# An antibody Fv against the helices and loops of ClpS

The surface covered by this antibody Fv is a patch of helices and adjoining loops, with aromatic and aliphatic side chains bordered by charged ones. It belongs to the ATP-dependent Clp protease adapter protein ClpS from Myxococcota. All structures and effects described here come from computational prediction, with nothing measured in a laboratory.

Target sequence: MANDPKRRSDDTDSDLATEQKRKVEKAKRWQVVFHNDNYTTKWFVVDVLVRFFHMDETSALSFMLVVHSTGRGVAGVYTKDVAETKAKLVQEHAREYGMPLRLTVEPDDD

Starting design: VH: QVQLVQSGAEVKKPGSSVKVSCKASGGIFRRQVIHWVRQAPGQGLEWMGGILGMGGLADYNQRFKGRVTITADESTSTAYMELSSLRSEDTAVYYCARSRERGFSPDGFHYWGQGTLVTVSS VL: DIVMTQTPLSLSVTPGQPASISCRSSQSLVNSNGITLLHWYLQKPGQSPQLLIYFLSKRASGVPDRFSGSGSGTDFTLKISRVEAEDVGVYYCMQILQEPYTFGQGTKLEIK

Structure prediction before any mutation:
């Protein structure tokens, strides 16, 4: 493993720990998750997936069906800032159109 | 400027089919839902279904189960409603309608076509 | 299906007087965001329907402020503060909370 604890030096260890934390934070991925509800139209979900998540029509339809059948679906995986921005913009768009569509941003930690 | 222009009136015999067109202008057709609403003479309004311009995703009022087919052609910005196995009670004015520019909002039908009279008689 | 019931079915009003039309739904029309999915249309003689009020109380473009909508989750009212000759026609309430979308049976407004 690249993080062998036998590497040494107080100042080097502090710099390495800082760099490791930055690498972990940089690599950390966050999921944008769609949640099923009884009121958001299927047409609206497909449009959002195509426009905001850049899915082709076939993928958007398939995803919408997954959300409907299982209750949730992961639309994409991003850095935290990007995931939060996408979720916010989509939910603001949904609210403007009277749709109760709910998105969450969840760690991709599996 | 949003306009919905429908095909002309039709006279049909029982048992036949009718296909009404609705050409949409103004906005981006593929991002719009075109709804179909009918009105029998002297009667109220009845929602029949709707279609998303892209991908052909359609929903139907189950009252018309198996008799209505709604389609869309992105290249001509035109939606179609086909009603088969016509009966005399299908005599009605058929309207297409949509919501505002973005098409998906449940904010009501802001734009209506002029209506297409379909008369079903022997 | 959500049943929409309008009262009265016919209304005759002297010009300049107020008018009120009621609509009742068989279940709440409020979604989980607290938005009421109730709309009103006017169909003038020989014309297509036109949207008057959407989301319970918002006036559509070009609709005069003498038209107002109000209500609760199942009980709704369209009010015209001063009826004018051009208000003649049939008024429909509509729900778009869930499919199939359904209309009230209509209220015909006439001038005395």
């Amino acid at each position: 493993m690249a993080n062998d604890p036998k590497r040494r030096s107080d100042d080097t260890d502090s710099d390495l720990a800082t760099e490791q934390k930055r690498k972990v934070e940089k690599a950390k991925r966050w999921q944008v998750v769609f949640h099923n509800d009884n009121y958001t139209t299927k047409w609206f979900v497909v449009d959002v997936l195509v426009r905001f998540f850049h899915m082709d029509e076939t993928s958007a339809l398939s995803f919408m069906l997954v959300v409907h059948s299982t209750g949730r679906g992961v639309a994409g995986v991003y850095t935290k800032d990007v995931a939060e921005t996408k979720a916010k913009l989509v939910q603001e768009h949904a609210r403007e159109y009277g749709m109760p569509l709910r998105l969450t941003v969840e760690p991709d930690d599996d | 400027q949003v306009q919905l222009v429908q095909s002309g009136a039709e006279v049909k015999k029982p048992g036949s089919s009718v296909k009404v067109s609705c050409k949409a202008s103004g906005g981006i057709f593929r991002r719009q839902v075109i709804h179909w609403v009918r009105q029998a003479p002297g009667q109220g309004l009845e929602w029949m279904g709707g279609i998303l311009g892209m991908g052909g995703l359609a929903d139907y009022n189950q009252r018309f189960k198996g008799r209505v087919t709604i389609t869309a052609d992105e290249s001509t910005s035109t939606a179609y409603m086909e009603l088969s196995s016509l009966r005399s009670e299908d005599t009605a004015v058929y309207y297409c309608a949509r919501s505002r520019e973005r098409g998906f909002s449940p904010d009501g039908f802001h734009y209506w076509g002029q209506g297409t009279l379909v008369t079903v008689s022997s | 299906d959500i049943v929409m019931t309008q009262t009265p079915l016919s209304l005759s009003v002297t010009p300049g007087q107020p008018a009120s039309i009621s609509c009742r739904s068989s279940q709440s029309l409020v979604n989980s965001n607290g938005i009421t999915l109730l709309h009103w249309y006017l169909q003038k003689p020989g014309q297509s329907p036109q949207l008057l009020i959407y989301f319970l109380s918002k006036r559509a473009s070009g609709v005069p402020d003498r038209f107002s909508g109000s209500g609760s989750g199942t009980d709704f009212t369209l009010k015209i503060s001063r009826v004018e000759a051009e208000d003649v026609g049939v008024y429909y309430c509509m729900q778009i909370l869930q499919e199939p979308y359904t209309f009230g049976q209509g209220t015909k407004l006439e001038i005395k």

Binder residues carry the prefix H: (heavy chain) or L: (light chain) and are numbered sequentially along each chain, while unprefixed residues belong to the target. At the start, H:Val33, H:His35, H:Leu52, H:Leu57, H:Asp59 and H:Phe104 surround Trp43. CDR-H3 and CDR-L1 cover the stretch from Tyr97 to Pro100, L:Leu97 rests against Tyr39, and H:Arg30 forms a salt bridge with Glu57. Each mutant is built from the running best and compared with it.

## CDR-H2, CDR-H3 and CDR-L3

The mutant combining H:L57D and H:R102Y ranks worse than the starting design. H:Leu57 lies against Lys42, Trp43 and Leu61, and H:Arg102 hydrogen-bonds to Tyr97. The mutant cannot be placed reliably, so its contacts are unknown. A carboxylate may be costly in the leucine's largely nonpolar niche, but the two edits cannot be separated.

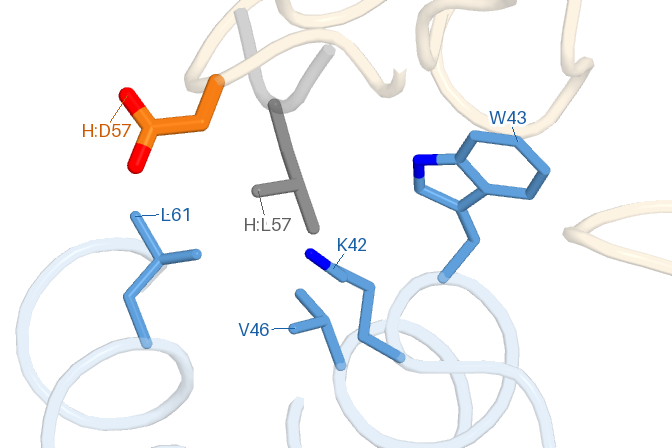
H:L57D, laid onto the earlier pose near Lys42, Trp43, Val46 and Leu61, with the old side chain gray, the new one orange and target residues blue. The close-ups each come from a single predicted structure, whose polar contacts are dashed; some don't hold up in repeat predictions, and the text doesn't count them.

H:P106L is predicted to stabilize the complex and becomes the running best. The proline contacts Tyr97, Gly98 and Met99, whereas the leucine packs against Met99 and forms a backbone-to-backbone hydrogen bond with Tyr97. Proline has no amide hydrogen and restricts the main chain, so replacing it plausibly allows this pairing while preserving a nonpolar contact.

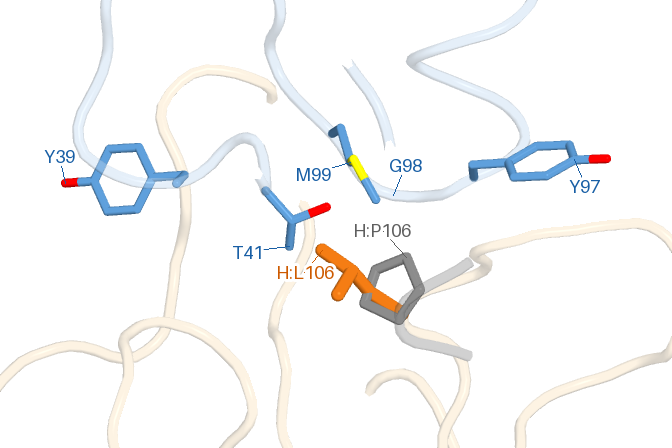
H:P106L with Tyr39, Thr41, Tyr97, Gly98 and Met99.

With L:I96D and L:L97M together, predicted affinity is lower. Neither residue at L:96 holds a steady target contact, and the methionine meets Tyr39 as the leucine does. L:Gln98 also reaches Tyr39, but CDR-L1 loses packing against Tyr39, Gly98 and Pro100, so the cost may be indirect.

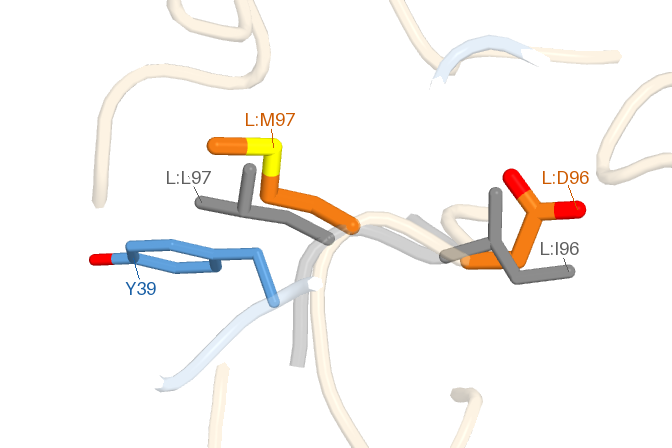
L:I96D and L:L97M with Tyr39.

The pair L:L97Y and L:Y101L ranks far worse. In the running best, L:Leu97 contacts Tyr39 and L:Tyr101 grazes Thr41 and Trp43. The mutant has no dependable pose, so contacts cannot show which edit is responsible.

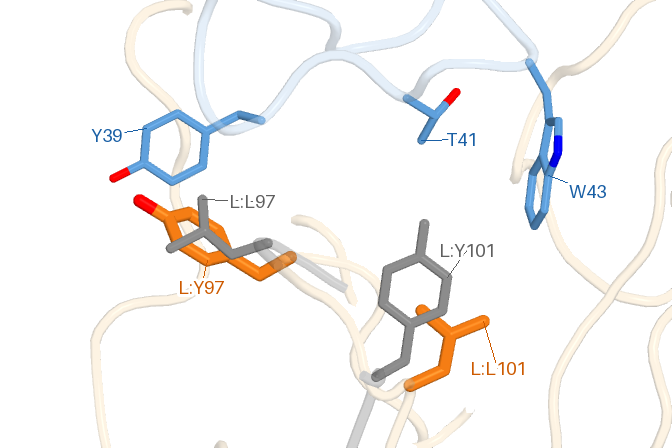
L:L97Y and L:Y101L with Tyr39, Thr41 and Trp43.

Combining H:F104I with L:L97M gives much higher predicted affinity, and both edits are carried forward. The isoleucine keeps the phenylalanine's contacts with Phe44 and Asp47 but leaves Trp43, while the methionine stays on Tyr39. H:Ala58 gains a backbone hydrogen bond to Lys42, H:Ser105 reaches Tyr97 and H:Leu106 reaches Gly98, although CDR-L1 again loses packing. A smaller side chain may let CDR-H3 settle closer, but neither edit is tested alone.

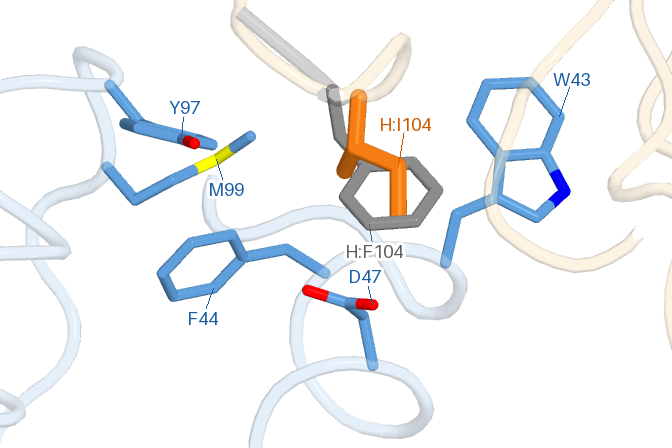
H:F104I with Trp43, Phe44, Asp47, Tyr97 and Met99.

## The light-chain rim and the base of CDR-H3

L:E99K is predicted to destabilize the complex severely. The glutamate only brushes Trp43, and the lysine mutant yields no reliable pose. So light a contact does not explain the loss, though charge reversal may disturb the surrounding loops.

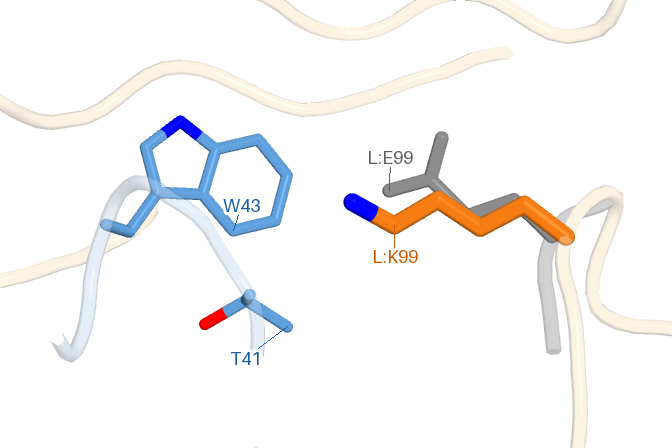
L:E99K, laid onto the earlier pose, with Thr41 and Trp43.

The L:L37F mutant ranks far worse. Both side chains contact Gly98, but with phenylalanine present, H:Leu106 loses its hydrogen bond to Tyr97 and its packing against Gly98, and L:Gln98 leaves Tyr39. The bulkier ring probably displaces CDR-H3.

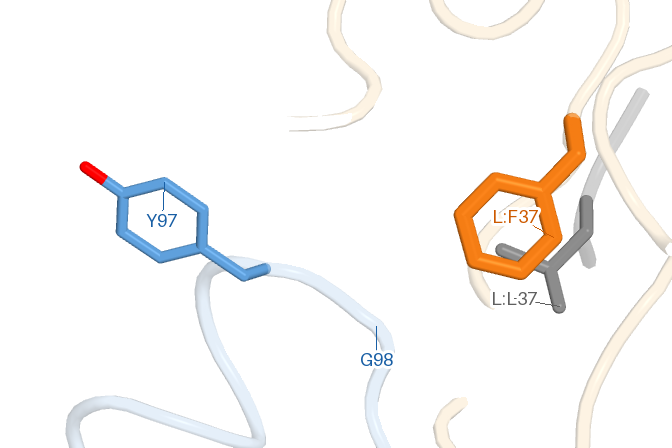
L:L37F with Tyr97 and Gly98.

Predicted affinity is higher with H:H110R, which joins the running best. Neither histidine nor arginine touches the target steadily. Elsewhere, H:Ile104 gains packing against Trp43, while Lys42 loses its hydrogen bond with H:Ala58 and its salt bridge with H:Asp59. The benefit is presumably indirect, perhaps through the shape of CDR-H3.

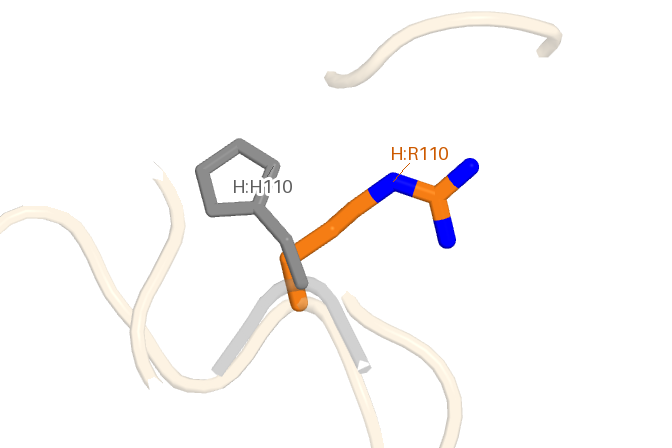
H:H110R, with no target residue close enough to draw.

On its own, L:Y101W ranks far worse. The tyrosine skims Thr41 and Trp43, whereas the tryptophan packs against Thr41. The contacts offer no clear reason for so large a loss.

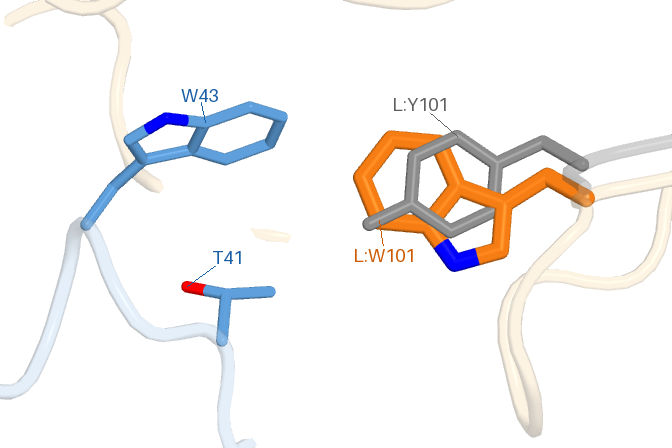
L:Y101W with Thr41 and Trp43.

When L:I35K accompanies L:Y101W, predicted affinity is about that of the running best, and neither edit is kept. The tryptophan again meets Thr41, and the lysine grazes Arg95 and Gly98 where the isoleucine grazes only Arg95. The lysine appears to offset the tryptophan's penalty, but these faint contacts do not show how.

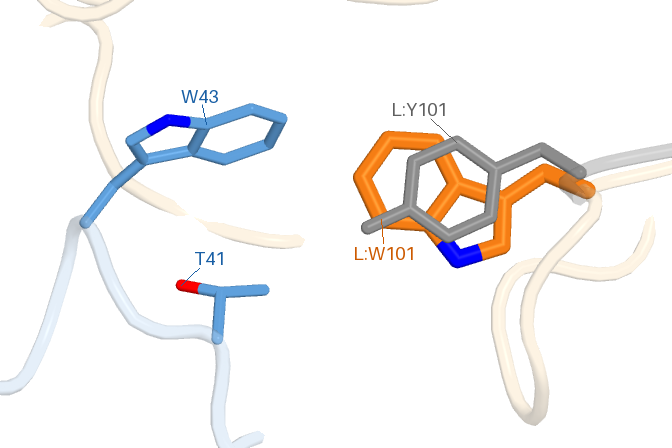
L:Y101W in the double mutant, with Thr41 and Trp43.

## The heavy chain over the target helices

H:L52M with L:M97F ranks about the same, leaving the running best unchanged. H:Met52 reproduces the leucine's contacts with Trp43 and Val46, and L:Phe97 remains on Tyr39. H:Arg102 gains a salt bridge with Asp47 as H:Ile104 leaves Trp43. Both sites may tolerate another hydrophobic residue, or opposing effects may cancel.

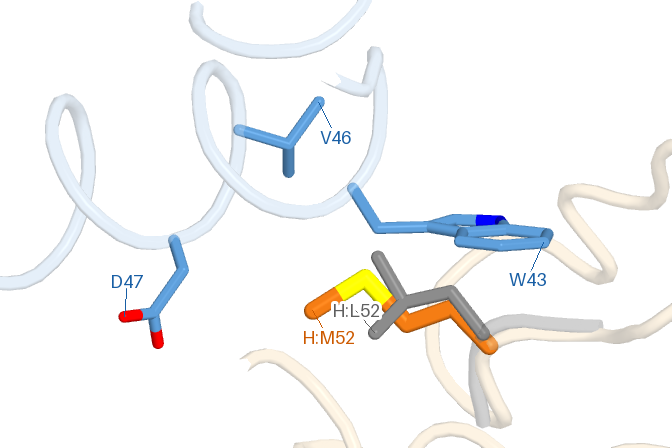
H:L52M with Trp43, Val46 and Asp47.

Together, H:H35V and H:L57Y are predicted to destabilize the complex greatly. H:His35 and H:Leu57 both flank Trp43, and the leucine also contacts Lys42, Leu61 and Met64. No trustworthy pose emerges for the mutant. Shrinking one side of the enclosure around Trp43 while enlarging another could spoil its fit.

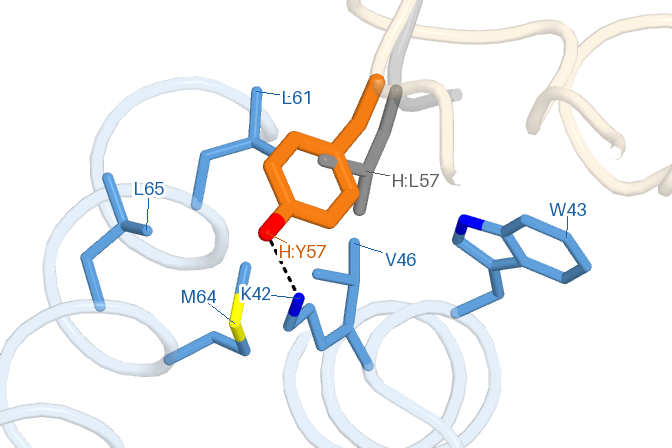
H:L57Y with Lys42, Trp43, Val46, Leu61, Met64 and Leu65.

The mutant carrying H:R31Q and H:R102L ranks far worse. H:Arg31 lightly touches Asp47, Val50 and Arg51, of which the glutamine retains only Arg51. H:Leu102 trades the arginine's closeness to the like-charged Arg51 for packing against Tyr97, and H:Asp59 regains its salt bridge with Lys42. These changes look mostly favorable and do not explain the result. Losing positive charge near Asp47 is one possible cause.

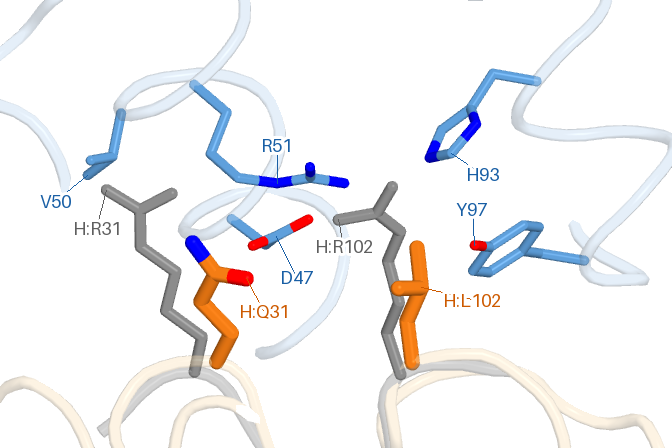
H:R31Q and H:R102L with Asp47, Val50, Arg51, His93 and Tyr97.

## In and behind the loops facing Tyr39 and Gly98

L:L37I lowers predicted affinity. Leucine and isoleucine alike make only marginal contact with Gly98. However, L:Asn33 loses its hydrogen bond to the Met99 backbone and L:Gln98 leaves Tyr39, while new packing joins H:Arg31 to Arg51, L:Asn31 to Tyr39 and L:Asn33 to Pro100. As with phenylalanine, a different shape here seems to unsettle neighboring hydrogen bonds.

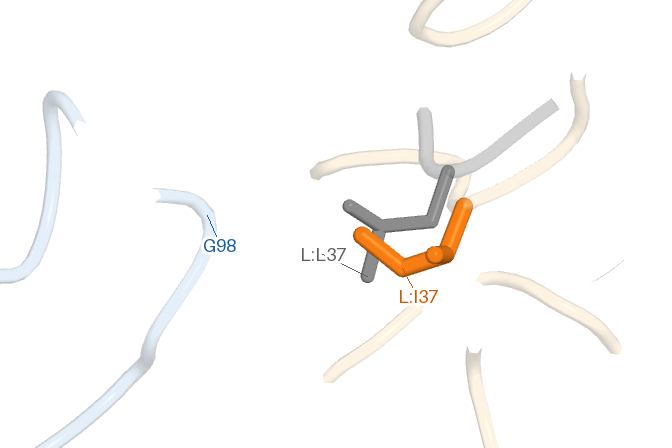
L:L37I with Gly98.

L:I96D alone leaves the ranking essentially unchanged and is not retained. Neither side chain contacts the target steadily, though H:Leu106 gains packing against Thr41. This mutant contains both L:Asp96 and L:Met97, so the earlier penalty for that pair may depend on the surrounding sequence.

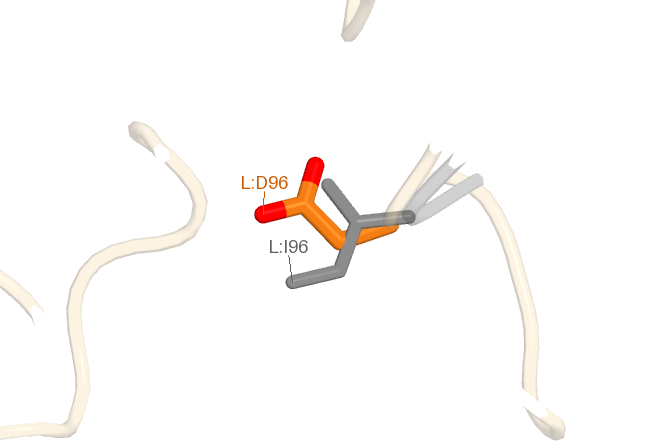
L:I96D, with no target residue close enough to draw.

The combination of H:L106H and L:M97F is predicted to destabilize the complex. The histidine preserves the backbone bond with Tyr97 and the Met99 contact but exchanges Gly98 for Thr41. The phenylalanine stays on Tyr39, and L:Ile35 gains packing against Arg95. Since L:M97F is tolerated in another pairing, a polar ring beside Met99 is the likelier cause, though it is not isolated.

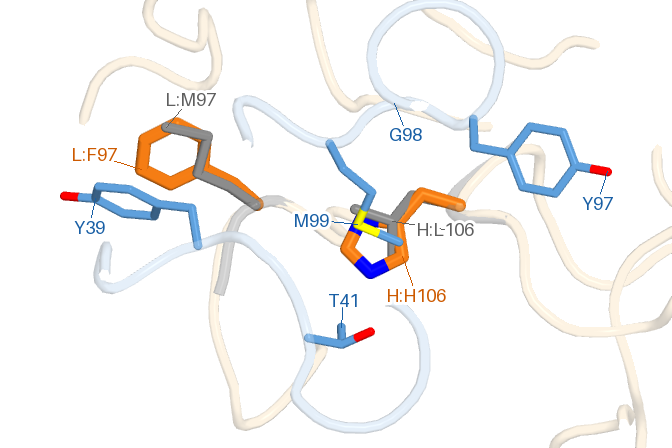
H:L106H and L:M97F with Tyr39, Thr41, Tyr97, Gly98 and Met99.

H:S99D ranks worse. Neither residue holds a steady target contact, but the contacts around it shift. H:Arg100 packs against Tyr97 and hydrogen-bonds to it as H:Glu101 and H:Ile104 withdraw, and H:Arg31 meets Arg51 as H:Arg102 moves away. The added charge may favor a less suitable CDR-H3 conformation.

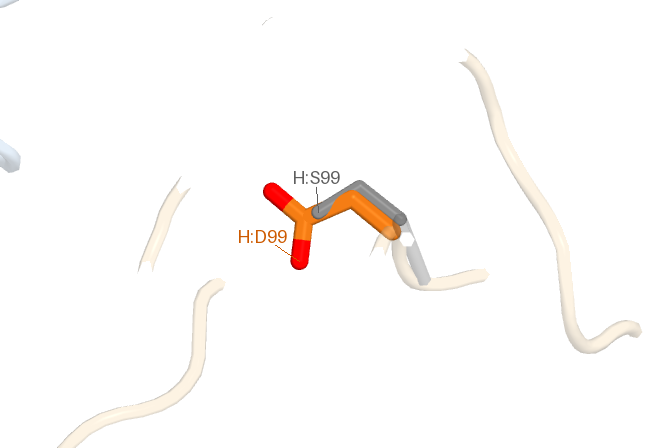
H:S99D, with no target residue close enough to draw.

## The assembled interface

The best design overall carries H:F104I, H:P106L, H:H110R and L:L97M. It ranks far better than the start, and its interface is predicted with confidence.

Final design: VH: QVQLVQSGAEVKKPGSSVKVSCKASGGIFRRQVIHWVRQAPGQGLEWMGGILGMGGLADYNQRFKGRVTITADESTSTAYMELSSLRSEDTAVYYCARSRERGISLDGFRYWGQGTLVTVSS VL: DIVMTQTPLSLSVTPGQPASISCRSSQSLVNSNGITLLHWYLQKPGQSPQLLIYFLSKRASGVPDRFSGSGSGTDFTLKISRVEAEDVGVYYCMQIMQEPYTFGQGTKLEIK

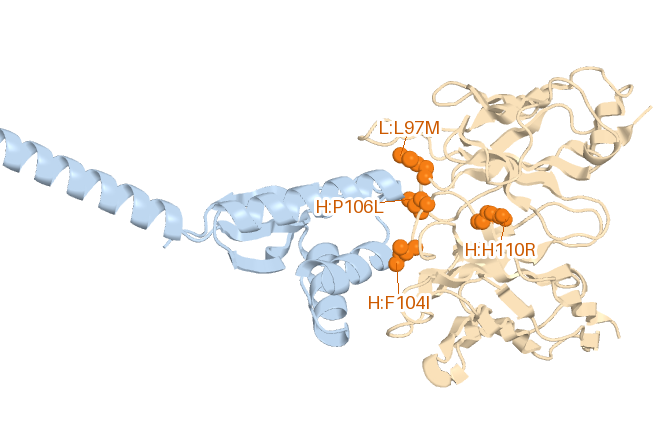
The final complex, with the target pale blue, the binder pale orange and side chains that differ from the start as orange spheres.

The predictions favor a largely nonpolar enclosure for Trp43, built from H:Val33, H:His35, H:Leu52, H:Leu57 and H:Ile104, with H:Asp59 alongside. Its aliphatic members also cover Phe44, Val46, Leu61 and Met64. The stretch from Tyr97 to Met99 is best met with hydrogen bonds to its backbone, supplied by H:Leu106, L:Asn31 and L:Asn33, and leucine is preferred to proline at H:106. Tyr39 takes a hydrophobic partner at L:97, such as methionine. Away from these patches, H:Arg30 pairs with Glu57, and arginine is favored at H:110 without any steady target contact.

The predictions disfavor phenylalanine or isoleucine in place of L:Leu37, lysine at L:99, aspartate at H:99 and tryptophan at L:101 as a lone edit. Paired edits also caution, less directly, against aspartate or tyrosine at H:57 and against removing H:Arg31 and H:Arg102 together. Several of these residues hardly touch ClpS, so sparse contact is not evidence that a position is free to change.